Minibinder mutations against the response regulator NasT

The binder covers a broad surface of NasT, a response regulator from unclassified Lachnospiraceae. That surface takes in a strand edge with its adjoining loop, the face of a neighbouring helix, and a helical region near the C-terminus.

Target sequence, possibly a single domain of the protein: MGSVILAIPNQQTAGKISEILSRHDYTPDAMCMLGSEVLRAAGSYDYGVVIMTRRLRDMSYTELYEYLPEHFQLLVITSETDDYRPRDGLLRLSSPFKSSDLINTVDMMFSSLEGAVKKKRKPQRSLEDKMKIDKAKLLLMDRNDMTEPEAFRYIQKTSMDMGRTMVESAEMILMLNWDR

The starting design is a 70-residue minibinder with an N-terminal loop and two helices.

Starting sequence: GATIDLEGMTEAQLMRLLNRLMNYEDDRRERVLRGEEPEAAAAPTSWERSLFNQLSAAIDRAEAERRARQ

Computed backbone of the complex, before any changes:
Amino acid sequence: MGSVILAIPNQQTAGKISEILSRHDYTPDAMCMLGSEVLRAAGSYDYGVVIMTRRLRDMSYTELYEYLPEHFQLLVITSETDDYRPRDGLLRLSSPFKSSDLINTVDMMFSSLEGAVKKKRKPQRSLEDKMKIDKAKLLLMDRNDMTEPEAFRYIQKTSMDMGRTMVESAEMILMLNWDR
Amino acid sequence: GATIDLEGMTEAQLMRLLNRLMNYEDDRRERVLRGEEPEAAAAPTSWERSLFNQLSAAIDRAEAERRARQ
Repeated sequence: MGSVILAIPNQQTAGKISEILSRHDYTPDAMCMLGSEVLRAAGSYDYGVVIMTRRLRDMSYTELYEYLPEHFQLLVITSETDDYRPRDGLLRLSSPFKSSDLINTVDMMFSSLEGAVKKKRKPQRSLEDKMKIDKAKLLLMDRNDMTEPEAFRYIQKTSMDMGRTMVESAEMILMLNWDR
Repeated sequence: GATIDLEGMTEAQLMRLLNRLMNYEDDRRERVLRGEEPEAAAAPTSWERSLFNQLSAAIDRAEAERRARQ
């Protein structure tokens, strides 16, 4: 069961974010003041998202991330006055932000977590999909002189432009070159 | 407006985030294909388009910077 853990020391801000989340079925399962409390709460759930500020009284988000279980993802809420520029690749959402930006971000994070569960349940289908995408990449690399990253991004852009899944786009690329 | 702050991400990190976005879109489109959501939901949202464009531009800049150092 997916979980939401909120760790925002400013209680007014925590309340506002909790309210937004609750309206979209993401009612926080824990509201923490300390990173140690977050880590303890994370141990009680199968997977989830931690939403926190850059720093808590006992630790920073980077320190917390080092101990966070693998099936938890971290969203950091920053302010426009923060000039800290980390290279950790963690998701950050700068305040002020729209309620929809928060929800879309959290939706994407849970999609990633739940997609990993889906792949474990049906590993053969996930492998078949990957093989189709890999074949399309190889075709683009061979026929269009693309590097692998260029081929992958081409399939991603095609999917975005056409509103299709990556597998559907890969299938179309393979089919069009077959017809030639 | 900034959806997600991409500042400081490496080329590899940006590519991984782009892949996460595409997986997110794929999951929604699969729900449409299964009839769990209306056909209109298959189209990318404005948020998704904005994030995709920001990621693409950031990756292009990172690639250009990497090649300039070679």

All structures and binding effects described here are computed, and none has been measured in a laboratory. Each candidate is made from the parent, meaning the best design so far, and is compared with it. Mutations always refer to the binder.

1. N19P underperforms in silico and is dropped. In the parent, N19 of helix 1 rests against target F152, whereas proline only grazes F152 and Q156. Some contacts form elsewhere, but binder S56 and I59 lose theirs with target R153. Proline lacks the backbone NH that a helix uses for hydrogen bonding, so strain may add to the cost of the looser fit.

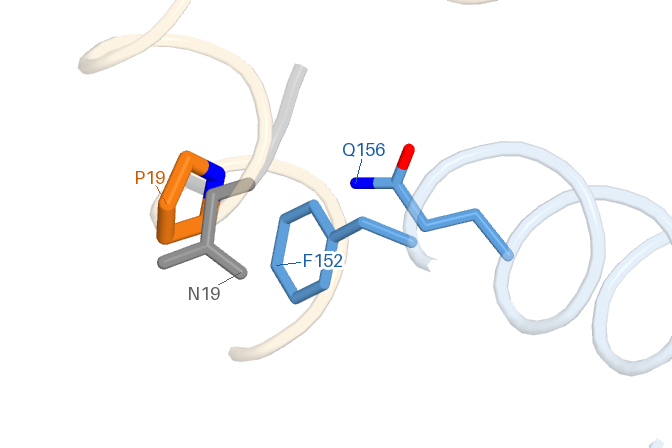
N19P beside target F152 and Q156, with the old side chain in gray, the new one in orange and target residues in blue. Throughout, dashed lines are the polar contacts of just the one model drawn; the description keeps to bonds found in a majority of the models.

2. With E63Q, computed binding goes down, and the parent stays. E63 in helix 2 forms a salt bridge with target R153. Glutamine has nearly the same shape but no charge, and it hardly engages that arginine, which suggests that the attraction is useful here. Binder N19 also slips away from target F152.

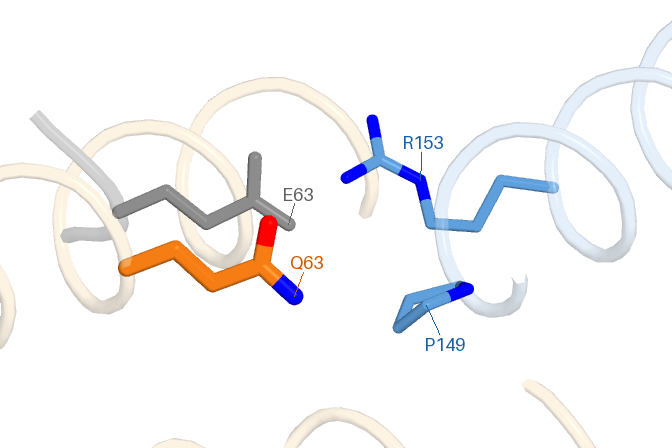
E63Q with target P149 and R153.

3. R20M is predicted to boost binding and becomes the new parent. The arginine in helix 1 donates a hydrogen bond to target Q73. Methionine gives that up and settles among target L91, M108, M109 and S112. A flexible, nonpolar side chain probably suits this largely hydrophobic patch better than a charged one. The predicted gain comes even though binder N19 loses contact with target F152.

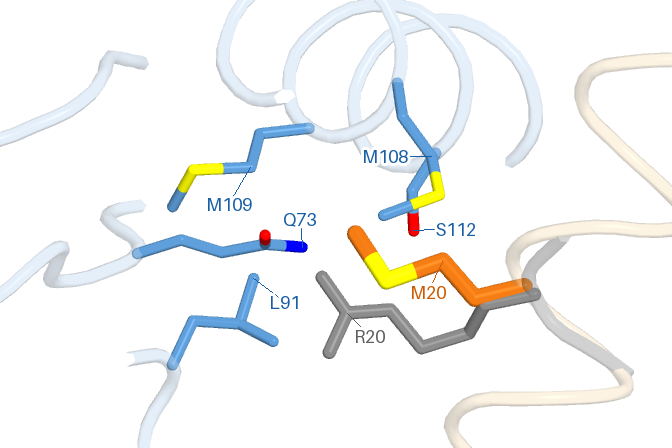
R20M among target Q73, L91, M108, M109 and S112.

4. L18E/E25P is strongly disfavored by the calculation and is discarded. E18 keeps the leucine's contact with target Q156 and adds a salt bridge to R153, while P25 retains little of the glutamate's contact with target M160. Nearby, binder M20, D26 and R29 each lose part of their hold. A proline within helix 1 is a plausible cause, but neither mutation is tested alone.

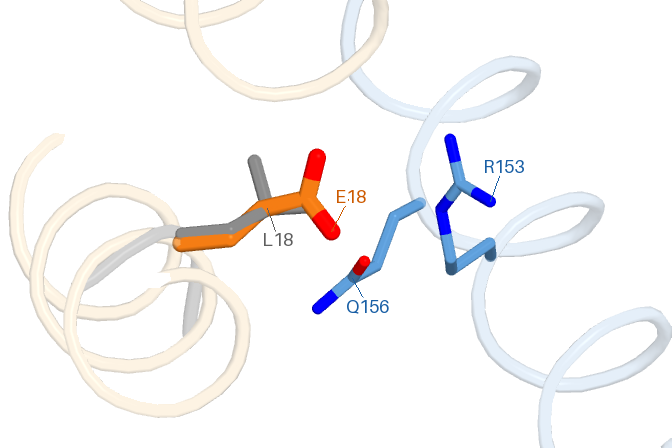
L18E next to target R153 and Q156.

5. For Y24S/R29F the predicted effect is strongly negative, so the parent is kept. In the parent, Y24 lies against target D107, M108 and S111, and R29 hydrogen-bonds to the target backbone at S159, G163 and R164. The candidate cannot be placed reliably on the target, so its contacts are unknown. Serine lacks the aromatic surface and phenylalanine lacks the side-chain hydrogen-bond donors, and either loss could matter.

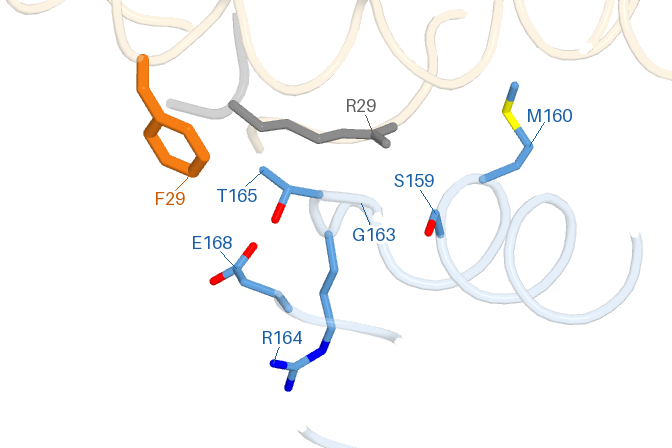
R29F, with the candidate laid onto the parent's pose, near target S159, M160, G163, R164, T165 and E168.

6. T3G leaves computed binding about the same and is not carried forward. T3, in the N-terminal loop, only brushes target R92, L93, S94 and D101. Glycine makes a main-chain hydrogen bond with the backbone of S94, while binder S56 loses its bond to target R153. These changes may offset each other.

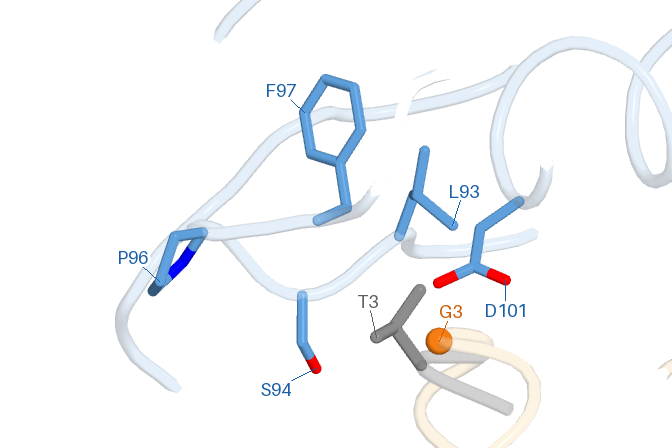
T3G alongside target L93, S94, P96, F97 and D101.

7. L51I is predicted to diminish binding and is set aside. L51 reaches from helix 2 to target M108, but isoleucine makes no lasting contact with the target. The two side chains are equal in size and both hydrophobic, so shape is the likely issue: isoleucine branches closer to the backbone and is also somewhat less suited to a helix.

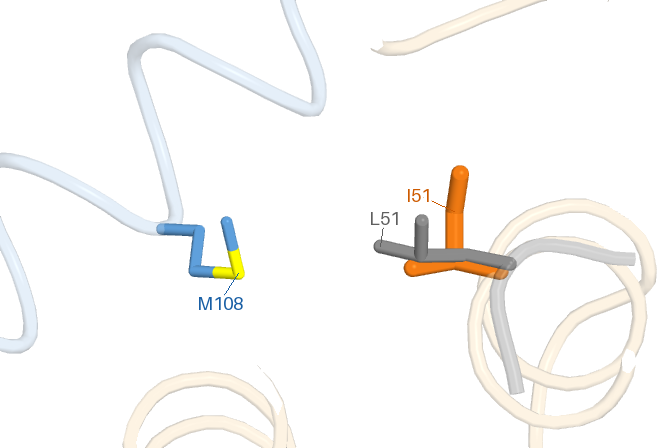
L51I with target M108.

8. L21G/F52H underperforms by a wide margin in silico, leaving the parent in place. Glycine removes most of the contact between L21 and target M108. F52 lies across target Q156, K157 and M160, where the smaller, more polar histidine finds no stable partner. Binder D26 also lets go of target T165 and M166. Both binder helices lose nonpolar contact, and glycine may loosen helix 1, but the contributions cannot be separated.

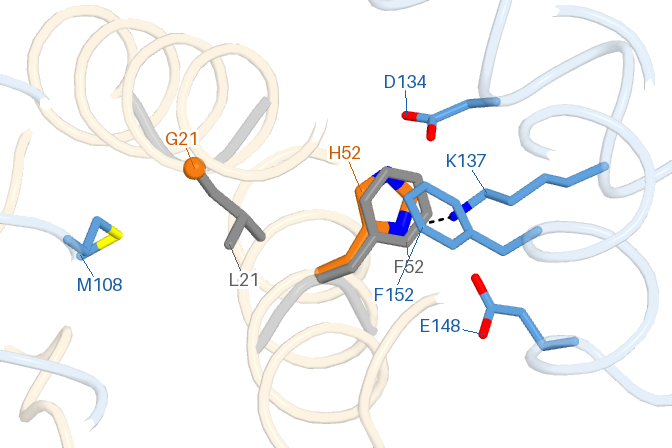
L21G/F52H, with the parent laid onto the new pose, and target M108, D134, K137, E148 and F152.

9. The calculation disfavors M22R, and methionine stays. M22 sits against target Q156, whereas arginine leans on target F152. One helical turn away, binder D26 loses its contacts with target T165 and M166, including a hydrogen bond to the M166 backbone. The longer, charged side chain may disturb how this stretch of helix 1 is seated.

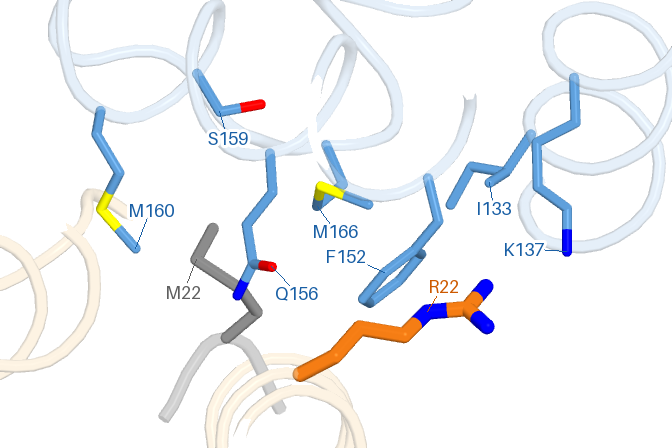
M22R amid target I133, K137, F152, Q156, S159, M160 and M166.

10. Computed binding goes down with R29D, which is not kept. The arginine's hydrogen bonds to the target backbone at S159, G163 and R164 disappear, and aspartate forms nothing persistent in their place. The binder shifts, and its L18 and D26 lose contacts too. Backbone carbonyls need a donor, which probably explains why a short, negative side chain is a poor substitute.

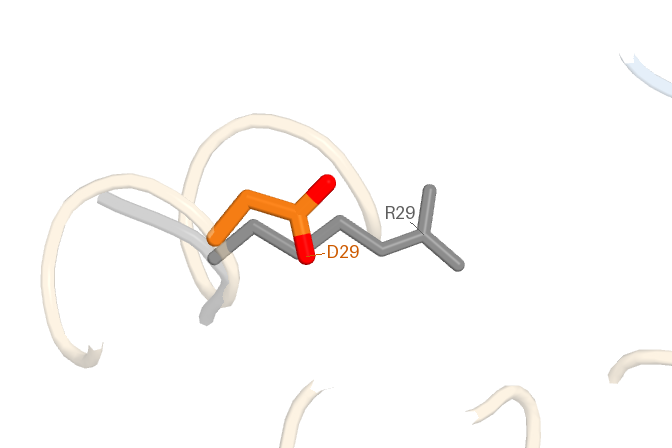
R29D, with the parent laid onto the new pose and no target residue near enough to be drawn.

11. Y24W/F52G is predicted to diminish binding sharply and is dropped. Tryptophan keeps the tyrosine's contacts with target D107, M108 and S111 and extends to N104. Glycine gives up the phenylalanine's contacts with target Q156 and K157 and scarcely reaches M160. Binder D26 and R29 also lose hydrogen bonds. The missing ring at position 52 is the likelier cause, consistent with candidate 8, although neither candidate isolates it.

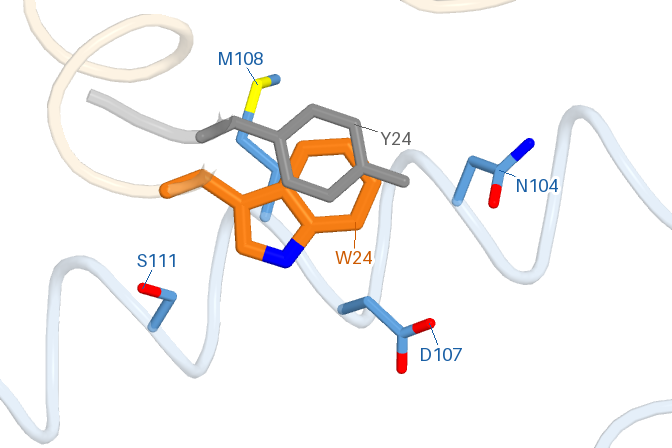
Y24W against target N104, D107, M108 and S111.

12. M20Y has a large negative predicted effect, so M20 is retained. Methionine touches target L91, M108, M109 and S112, and tyrosine keeps only S112. Binder E7 and Q13 also lose their polar links to target R85 and R87. Taken with candidate 3, this suggests that the patch accommodates a pliable nonpolar chain better than either a charge or a rigid, hydroxyl-tipped ring.

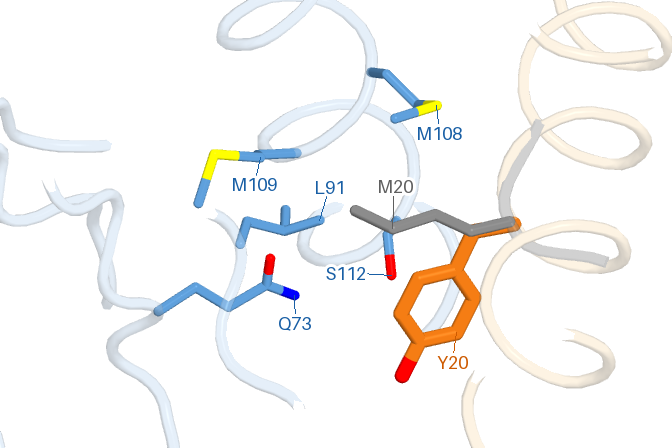
M20Y with target Q73, L91, M108, M109 and S112.

13. D5S/L33E is roughly neutral in the calculation and is not adopted. Serine loses the salt bridge between D5 and target R92 but preserves the hydrogen bond between their backbones. At position 33, a leucine resting on target E168 becomes a negative charge beside it. Both changes look unfavorable, so the contacts do not readily explain the outcome.

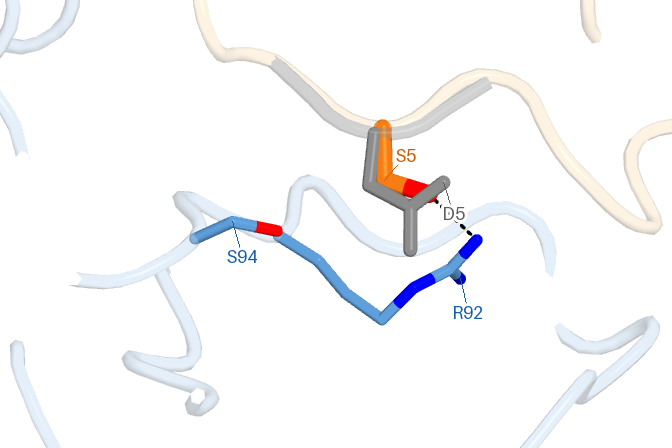
D5S beside target R92 and S94.

14. D27P underperforms the parent in silico and is discarded. D27 hydrogen-bonds to target S111 and forms a salt bridge with K118, and proline maintains neither. At target R153, binder E63 gains a salt bridge while S56 loses a hydrogen bond. The lost polar contacts and a distorted helix 1 could both contribute.

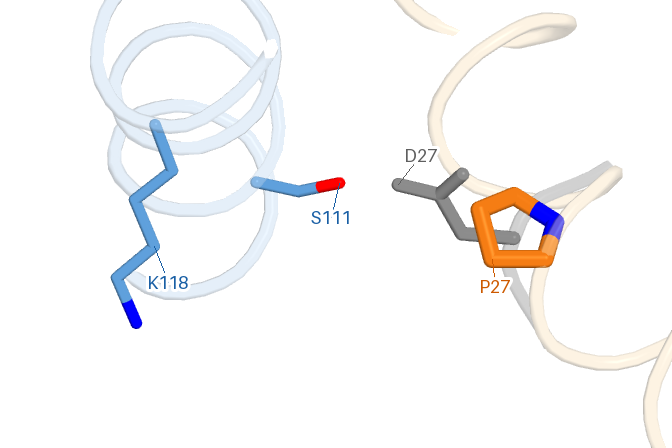
D27P near target S111 and K118.

15. With G1S/N23E, computed binding goes up, and this candidate becomes the parent. G1 has only a glancing contact with target D101, and serine has no consistent partner. N23 merely skims target S111, whereas the longer, negative glutamate forms a salt bridge with target K119. That pairing is the likelier source of the gain, though the two mutations are only tested together.

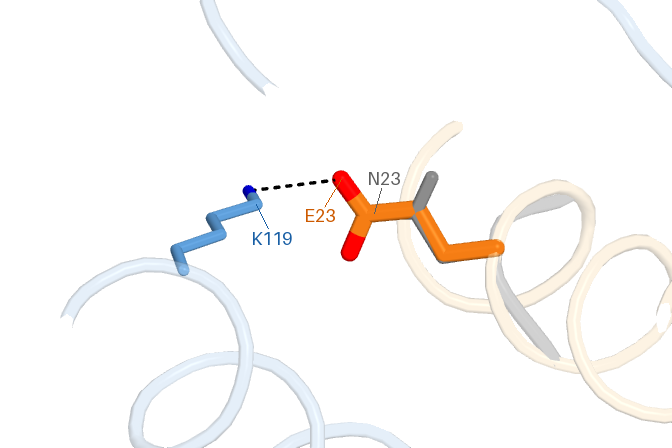
N23E with target K119.

16. A2V makes no appreciable difference to predicted binding, and the parent stands. A2 lies loosely near target S94, P96, F97 and D101, and valine does not settle against any of them. Binder T3 gains a backbone hydrogen bond with target S94. As in candidate 6, that bond comes with no evident net benefit.

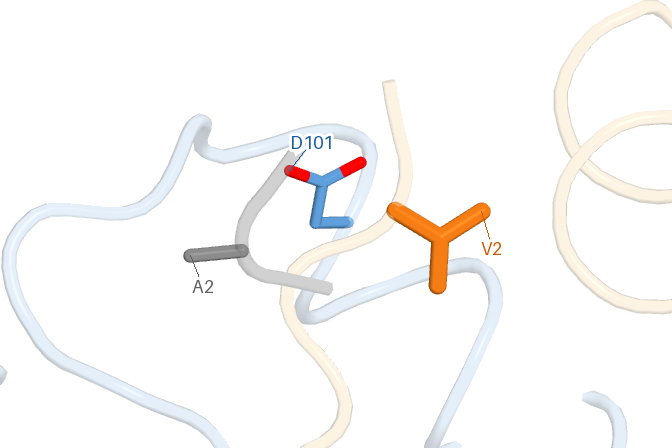
A2V near target D101, with the parent laid onto the new pose.

The best design overall is candidate 15, which carries G1S/R20M/N23E. It far outperforms the starting design in silico, and its interface is predicted with confidence.

Final sequence: SATIDLEGMTEAQLMRLLNMLMEYEDDRRERVLRGEEPEAAAAPTSWERSLFNQLSAAIDRAEAERRARQ

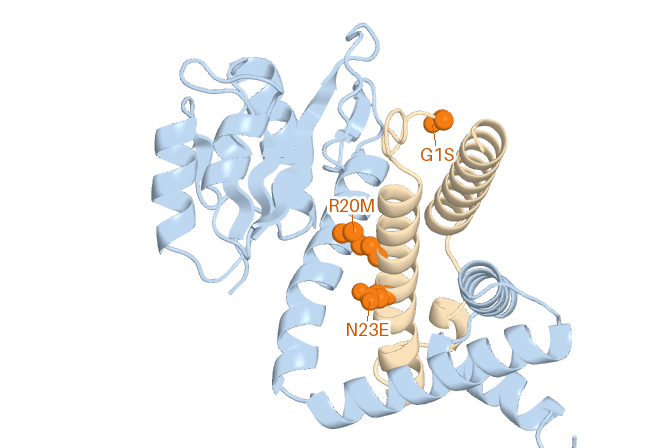
The whole final complex, with the target in pale blue, the binder in pale orange and the side chains of G1S/R20M/N23E as orange spheres.

The predictions favor a binder that covers two patches with nonpolar side chains. Around target M108, these are binder M20, L21, Y24, W47 and L51. Shape matters here: methionine is favored over arginine or tyrosine at position 20, and leucine over isoleucine at 51. Around target Q156 and M160, the contacts come from binder L18, M22 and F52. Methionine is favored over arginine at 22, and a large hydrophobic ring appears to suit 52, though that evidence comes from paired mutations.

Around these patches, the predictions favor complementary polar groups. Arginine at binder position 29 bonds to the target backbone, and acidic residues at 23 and 27 face target K119 and K118. Acids also suit target R153, which pairs with binder D60. Glutamate is favored over glutamine at 63 in the starting design, although its salt bridge is absent from the final model.

The changes to avoid, according to the calculation, are prolines in helix 1, small residues in place of the large interface side chains, and a reversed charge at position 29. The binder's first few residues appear more tolerant, with no clear predicted gain from changing them.